# Side-chain changes in a minibinder against Replication factor A protein 3

The target was Replication factor A protein 3 from Lichtheimiaceae, possibly a single domain of it: MPAVNTLTVHSLIPDQYGIDIVVKVVHPIVSVELDDNGKKVRVYEHLVGDATGCIILKSQQDLKGVIRIKKGYTQIIDGYLRLVVTNENMESISDNNVNVLLQNNLSTIKFVRKI

The starting binder had 64 residues: QIYFYTIRVPRSAKDGKLYTMRVRMPEKNPLRVARKALILIRSLPEYAELFKHARLVDGEEVPQ

Predicted structure:
Amino acid sequence: MPAVNTLTVHSLIPDQYGIDIVVKVVHPIVSVELDDNGKKVRVYEHLVGDATGCIILKSQQDLKGVIRIKKGYTQIIDGYLRLVVTNENMESISDNNVNVLLQNNLSTIKFVRKI
Amino acid sequence: QIYFYTIRVPRSAKDGKLYTMRVRMPEKNPLRVARKALILIRSLPEYAELFKHARLVDGEEVPQ
């Protein structure tokens, strides 16, 4: 039975916490690998989505397929919305029956601080 | 299109070391690549203070 509190991409807003959502990874966008004295630290951005829209997901893993996120959160990073998750709060789902609405990309909205 | 870059930056500490970042993103402008990469690294809690004032030393597109 799916979780009662599972959200959709369209419902996401800035500074939201405790996000439980199922998304399909559409494609990678950015990867950064830092070499910190032999320690490799990796940060990724992927386009992910569901039937209601898409958003850029920031994580420290190279992702594929359908994933369930628990305790995700949103941030405005450099003026744009990102979904963020730590490694322990993701799991892969073998069910690939997730469609993505690419036309509704929440990460294209520019947030400007009015002073 | 995805472009590949190797970027070298000092962190804010006075240790004199340059840190290498290997970056892949759909951006042709190396200054924008460096800016985005630094923003992403600084977004990690353990690197926020270390890279707070980091700036590009050099960087180049690596055709791959």

The site lay mainly on the target's strands, where I29, V30, V32, L34, V41 and V43 offered nonpolar surface among charged residues such as D36, E45, K58 and D78. The binder's second strand formed backbone hydrogen bonds with target S31, E33 and D35, while its first helix and the following loop lay across the neighboring side chains.

Every structure and binding outcome described here was computed, not measured. Each mutant was built from and compared with the best design so far, called the reference. Mutations always refer to binder residues.

## K17->S/R22->Y/R24->K/F51->H

Binder R22 and R24 made backbone hydrogen bonds to target E33 and S31, F51 touched target L34, and K17 had no lasting contact. With this mutant, binding was expected to stay level with the reference, so it was not kept.

Both hydrogen bonds survived, as expected of bonds that use the main chain, and Y22 also leaned on target E33. H51 lost hold of target L34, binder M21 left target V32, and binder K36 lost its salt bridge to target E45. Either these changes were minor or they offset one another.

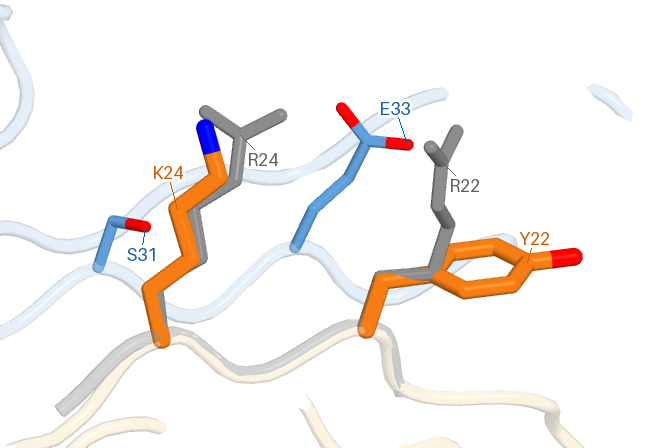
R22->Y and R24->K beside target S31 and E33, with old side chains in gray, new ones in orange and target residues in blue. Dashes in these pictures mark polar contacts in a single prediction; the text goes by what most predictions agree on, which may be fewer bonds.

## E61->Q

Binder E61 lay in a loop clear of the target. Introducing the amide gave no appreciable shift in predicted binding, and the reference stood.

Q61 also made no contact. Binder K36 again parted from target E45, but also moved away from the like charge of target R82, so this salt bridge may have been worth little overall.

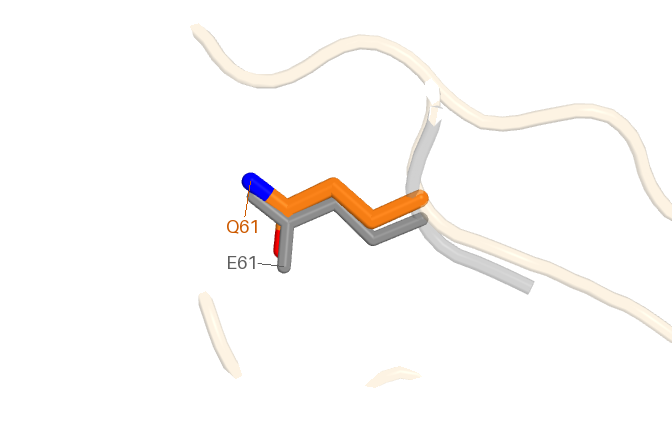
E61->Q, with no target residue near enough to show.

## Y19->F/L40->W/Y47->N/F51->H

Binder L40 sat against target V30, V43, E45 and K58. Y19 touched target D36, F51 touched target L34, and Y47 covered target L34, D36 and V41 while hydrogen bonding to D36. These changes greatly decreased predicted affinity and were rejected.

The complex could no longer be modelled reliably. Tryptophan may have crowded the center of the interface, and asparagine could hardly replace the broad ring of Y47, but neither effect was isolated.

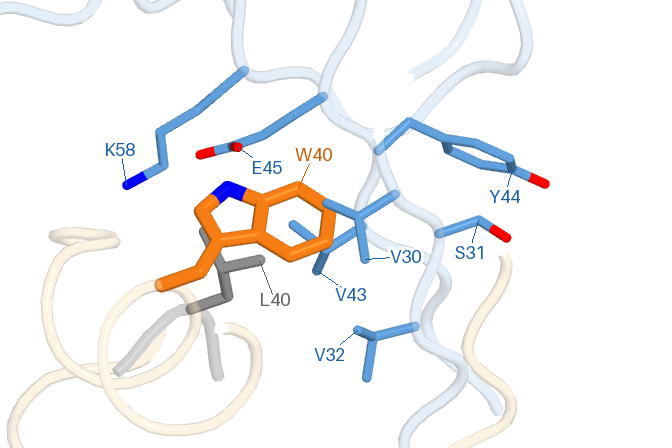
L40->W among target V30, V32, V43, E45 and K58.

## M21->Q/A37->L/L40->F

Binder M21 rested on target V32 and L34, A37 on target V32, and L40 on the patch around target V43. Binding was expected to fall far below that of the reference, which was retained.

No dependable arrangement of the chains emerged. The mutant put a polar amide on nonpolar surface and enlarged two inward-facing helix residues, any of which could have disrupted the fit.

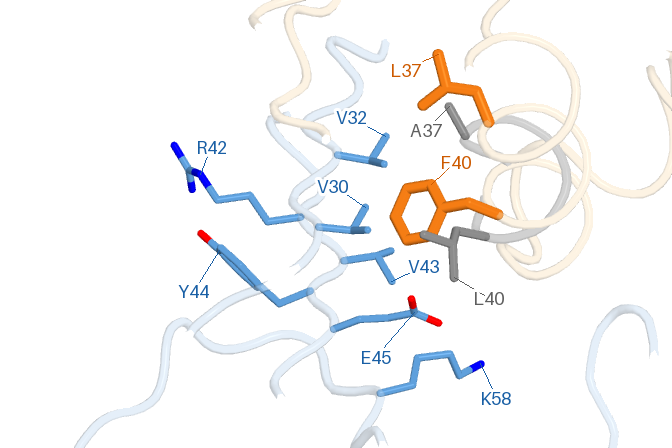
L40->F and A37->L, superposed on the reference pose, near target V30, V32, V43, E45 and K58.

## I7->Y/K17->N/S43->T/E60->V

Of these binder residues, only S43 engaged the target, through a hydrogen bond to K58. The mutations brought an improvement in predicted binding, and this mutant became the reference.

T43 kept the hydrogen bond and added packing against target K58 and I77, while the other new residues stayed off the target. Binder K36 lost its salt bridge, and L40 lost touch with target V30. Threonine retains a hydroxyl while adding a methyl group, a plausible source of the gain, though it was not tested alone.

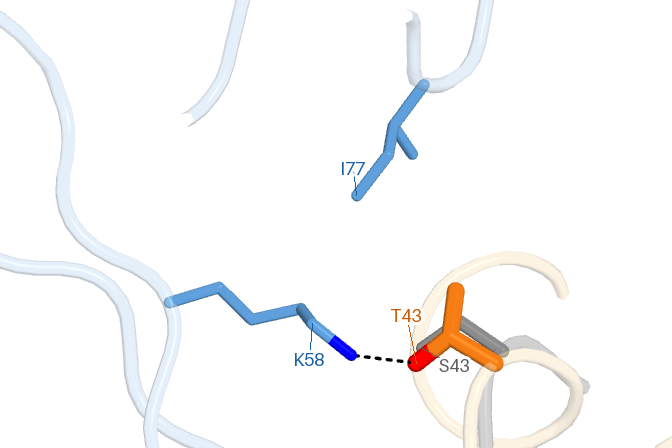
S43->T beside target K58 and I77.

## Y19->V/I39->L/L40->F

In the new reference, binder Y19 touched target L34 and D36, I39 touched target D78, and L40 touched target E45 and K58. This set decreased predicted affinity and was dropped.

V19 kept its partners, and F40 spread onto target V30, V32, V43 and Y44. However, L39 lost target D78, as did the salt bridge from binder R35. The larger ring may have displaced the helix, or the reshaped residue 39 may have fitted less well. Wider contact at one position did not ensure a better interface.

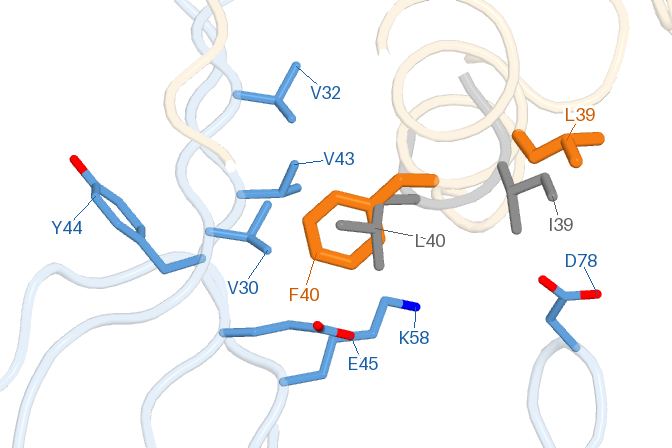
L40->F and I39->L with target V30, V32, V43, Y44, E45, K58 and D78.

## R42->Q

Binder R42 belonged to the interface helix but had no persistent partner on the target. Binding was expected to remain about the same, and the mutation was not adopted.

Q42 was equally uninvolved, suggesting that this position did not need a positive charge.

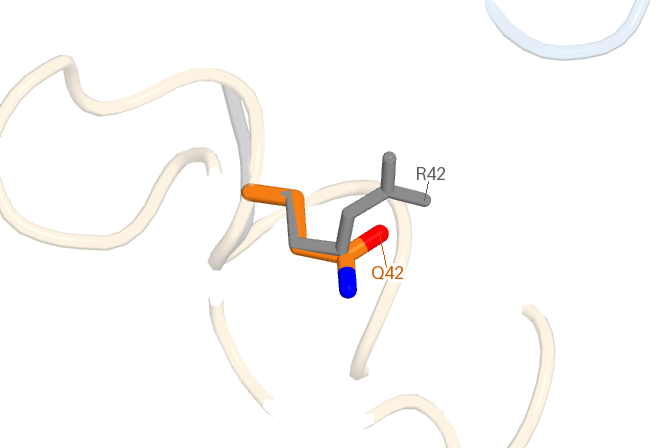
R42->Q, with no target residue within drawing range.

## R11->W/Y19->K/R35->K/Y47->H

Binder R11 and R35 formed salt bridges with target D36 and D78, respectively. Y19 and Y47 both lay against target L34 and D36, with Y47 also touching V41 and hydrogen bonding to D36. The result was a steep decline in predicted binding, and the mutant was discarded.

W11 touched target D36, K19 took over the salt bridge to it, and binder L40 gained a backbone hydrogen bond to target K58. But K35 no longer engaged target D78, H47 retained only target V41, and neither K19 nor H47 covered target L34. The new polar contacts apparently could not repay these losses.

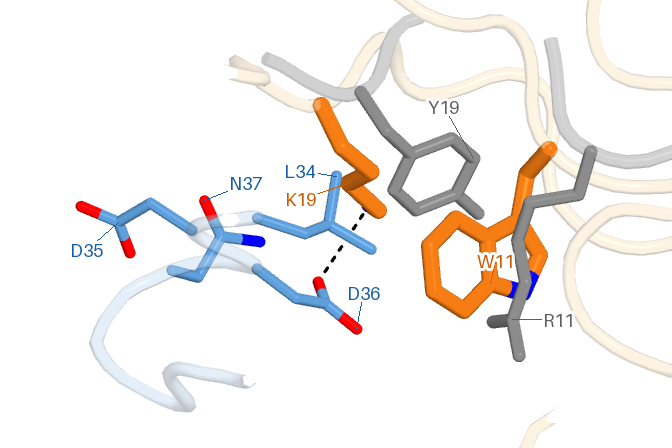
Y19->K and R11->W near target L34, D35, D36 and N37.

## R35->H/A37->F/I39->H

Binder R35 and I39 both met target D78, and A37 faced target V32. These helix changes sharply lowered predicted affinity and were not kept.

The binder's placement became uncertain. Histidine is shorter than arginine and mostly uncharged, making it a poor partner for aspartate. Phenylalanine at 37, like leucine earlier, may also have exceeded the space that alanine occupied.

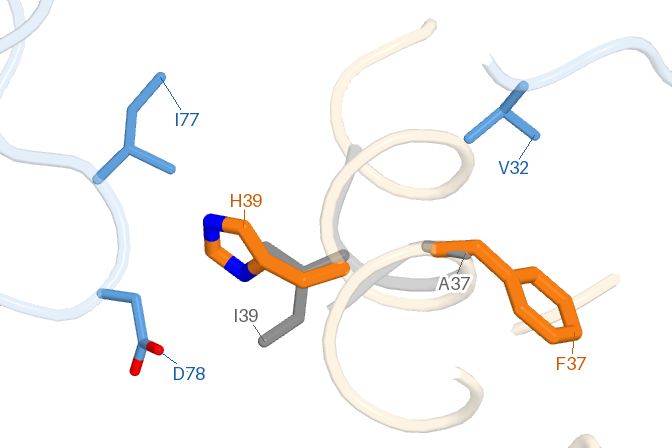
I39->H and A37->F beside target V32, I77 and D78.

## V23->H/R24->Q/P26->M/T43->I

Binder V23 touched target V32, R24 paired with the backbone of target S31, P26 touched target I29, and T43 engaged target K58 and I77. Binding was expected to drop far below the reference, which stayed in place.

The prediction gave no trustworthy complex. Isoleucine lacks the hydroxyl that bonded to target K58, and histidine would bring a polar ring against target V32, but the individual costs remained unknown.

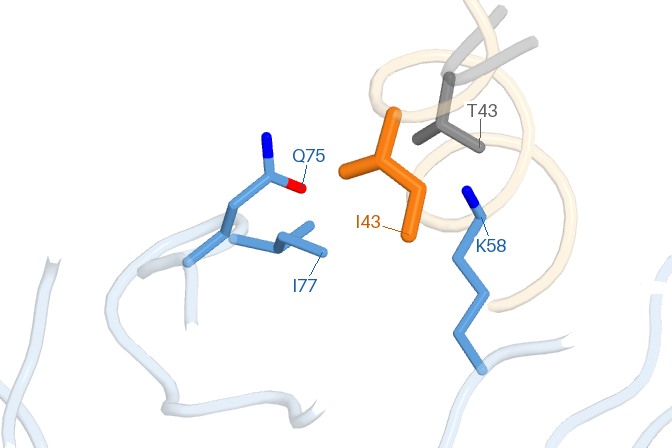
T43->I near target K58, Q75 and I77.

## L18->P

Binder L18, in the second strand, did not engage the target. Introducing proline left predicted binding essentially unchanged, and it was not adopted.

P18 made no contact either. Proline removes a backbone hydrogen bond donor and often disturbs strands, but this position lay outside the stretch paired with the target.

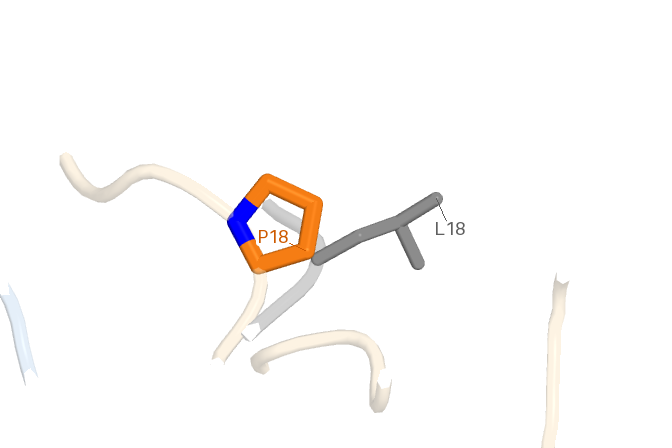
L18->P, with no target residue close enough to appear.

## G59->V

Binder G59 lay in a loop near the C terminus, without a target partner. The change increased predicted affinity, and this mutant became the reference.

V59 did not touch the target, so contacts did not explain the gain. Valine allows fewer backbone conformations than glycine and may have steadied the binder.

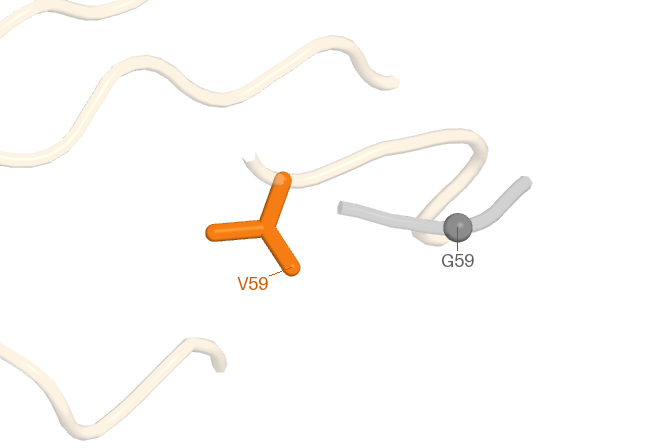
G59->V, with the earlier binder superposed on the mutant pose and no target residue in range.

## L18->P with V59 present

Binder L18 still had no target contact in the new reference. This time, proline was expected to decrease binding, and it was rejected.

P18 grazed target N37, binder N17 hydrogen bonded to that residue, and binder L40 gained target V32 and V43. Meanwhile, binder A37 and I41 lost target V32, and I41 also lost target L34. The disturbed nonpolar packing probably mattered most, and the same mutation evidently could behave differently in a slightly different background.

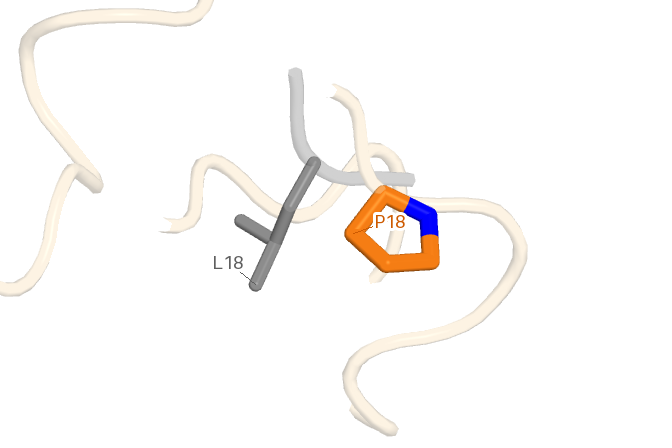
L18->P in the V59 background, with no target residue drawn.

## Y3->K/K14->S/M21->L/L56->A

Binder M21 spanned target V32 and L34, whereas the other three positions were out of contact. The mutations produced a decline in predicted binding and were set aside.

L21 touched only target L34. Binder R22 gained packing on target E33, and binder K36 regained its salt bridge to target E45 along with its proximity to R82. Losing target V32 may have contributed, as may changes to the binder's own fold from the loop mutations.

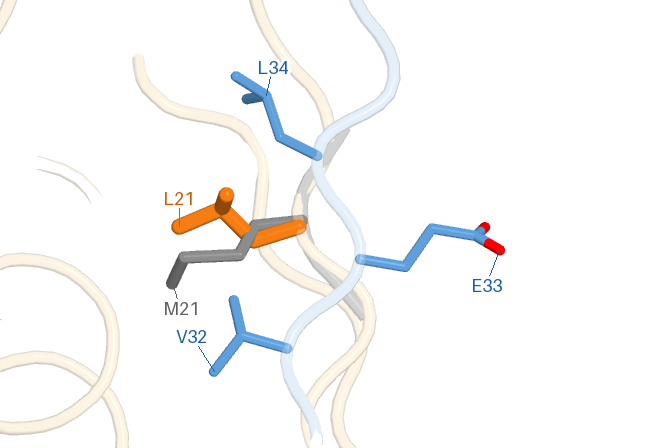
M21->L beside target V32, E33 and L34.

## Y3->V/S12->E/E61->Q

None of these binder residues had a lasting target contact. Together, the changes raised predicted affinity, and the mutant became the reference.

The new side chains stayed off the target, but binder I2 now lay against target H27, and binder F4 against target P28 and I29. Replacing the tyrosine between them may have let the N terminus settle there. E61->Q had been neutral alone in the starting design, but the contributions here were not separated.

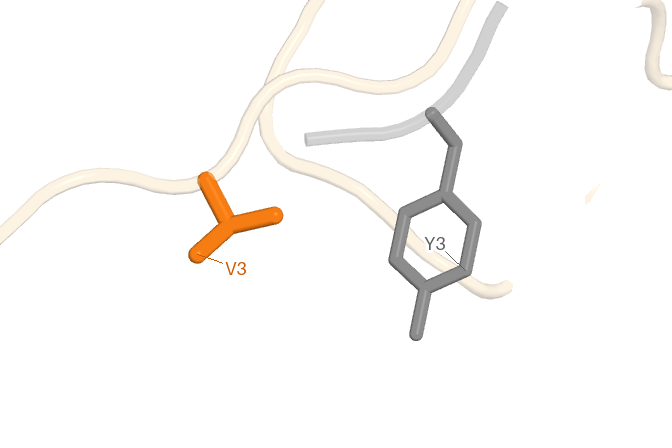
Y3->V, with the earlier binder superposed on the mutant pose and no target residue near enough to show.

## L44->Y

Binder L44, just past the helix, touched target V43 and Q60. Binding was expected to fall greatly with tyrosine, so leucine was retained.

Y44 kept the same partners and binder P26 regained target I29, but binder I2 and F4 lost their hold on target H27, P28 and I29. The larger ring may have shifted the binder enough to release its N terminus.

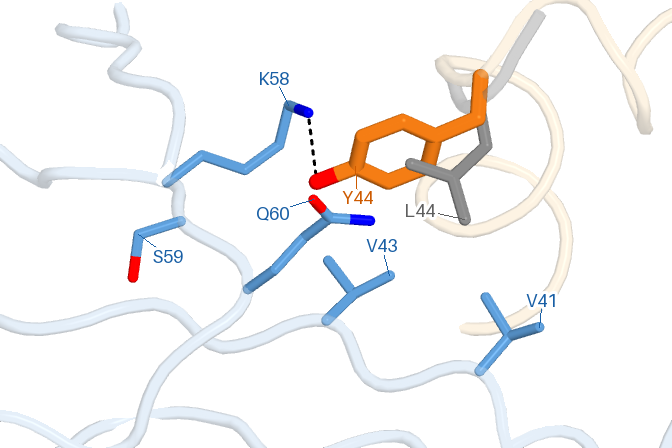
L44->Y among target V41, V43, K58, S59 and Q60.

## L18->P/M21->L/V62->I/Q64->N

Of these binder residues, only M21 touched the target, at V32 and L34. The set gave no clear shift in predicted binding and was not carried forward.

L21 reached both partners this time, so leucine could serve there in some settings. The other new residues made no contact. Binder Y19 lost target D36, I41 lost target V32, and T20 lost its backbone bond to target D35. The contacts did not explain why these losses cost so little.

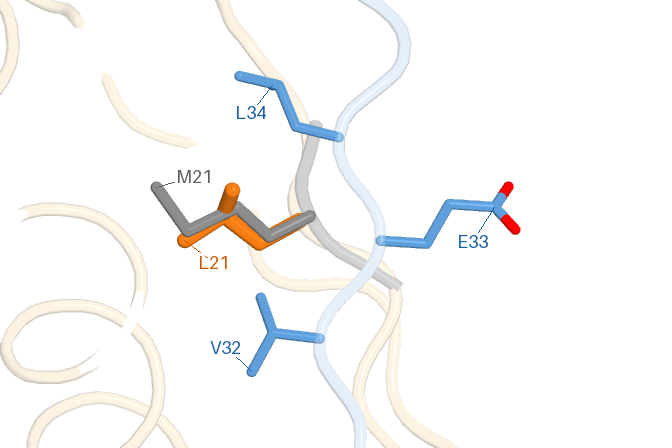
M21->L with target V32, E33 and L34.

## The final design

The best design overall carried Y3->V/I7->Y/S12->E/K17->N/S43->T/G59->V/E60->V/E61->Q: QIVFYTYRVPREAKDGNLYTMRVRMPEKNPLRVARKALILIRTLPEYAELFKHARLVDVVQVPQ

It was predicted to bind far better than the starting design, with a confidently modelled interface. Of its mutated residues, only T43 touched the target directly.

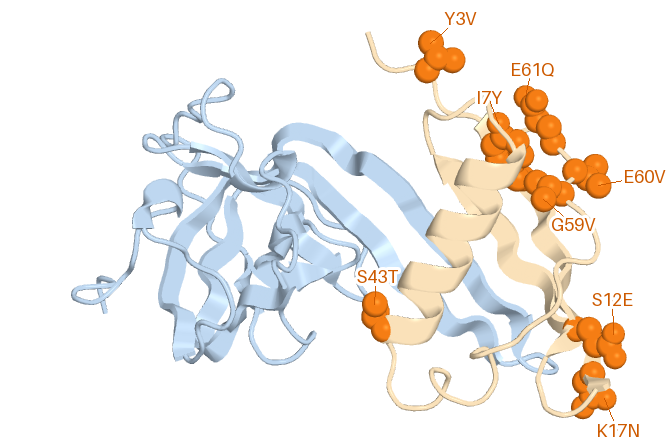
The final complex, with the target in pale blue, the binder in pale orange and side chains that differ from the start as orange spheres.

## What the predictions favored

The predictions favored a binder strand paired with target S31, E33 and D35 through the backbone of positions 24, 22 and 20, with some freedom of side chain at 22 and 24. Beside it, nonpolar binder residues covered target V30, V32, L34 and V43: M21, V23, M25, a small A37, and aliphatic L40, I41 and L44.

At the edges, the favored binder had tyrosines at 19 and 47 over target L34 and D36, R35 and I39 at target D78, and threonine at 43, offering a hydroxyl to target K58 and a methyl group for packing. Binder I2 and F4 extended the interface over target H27 through I29, and valine was preferred to glycine at 59 despite making no contact.

The clearest change to avoid was tyrosine at binder position 44. Larger residues at 37 or 40, polar ones at 21 or 23, and replacements of R35 or Y47 appeared only in mutants predicted to bind worse, though always alongside other mutations. Proline at 18 was neutral at best.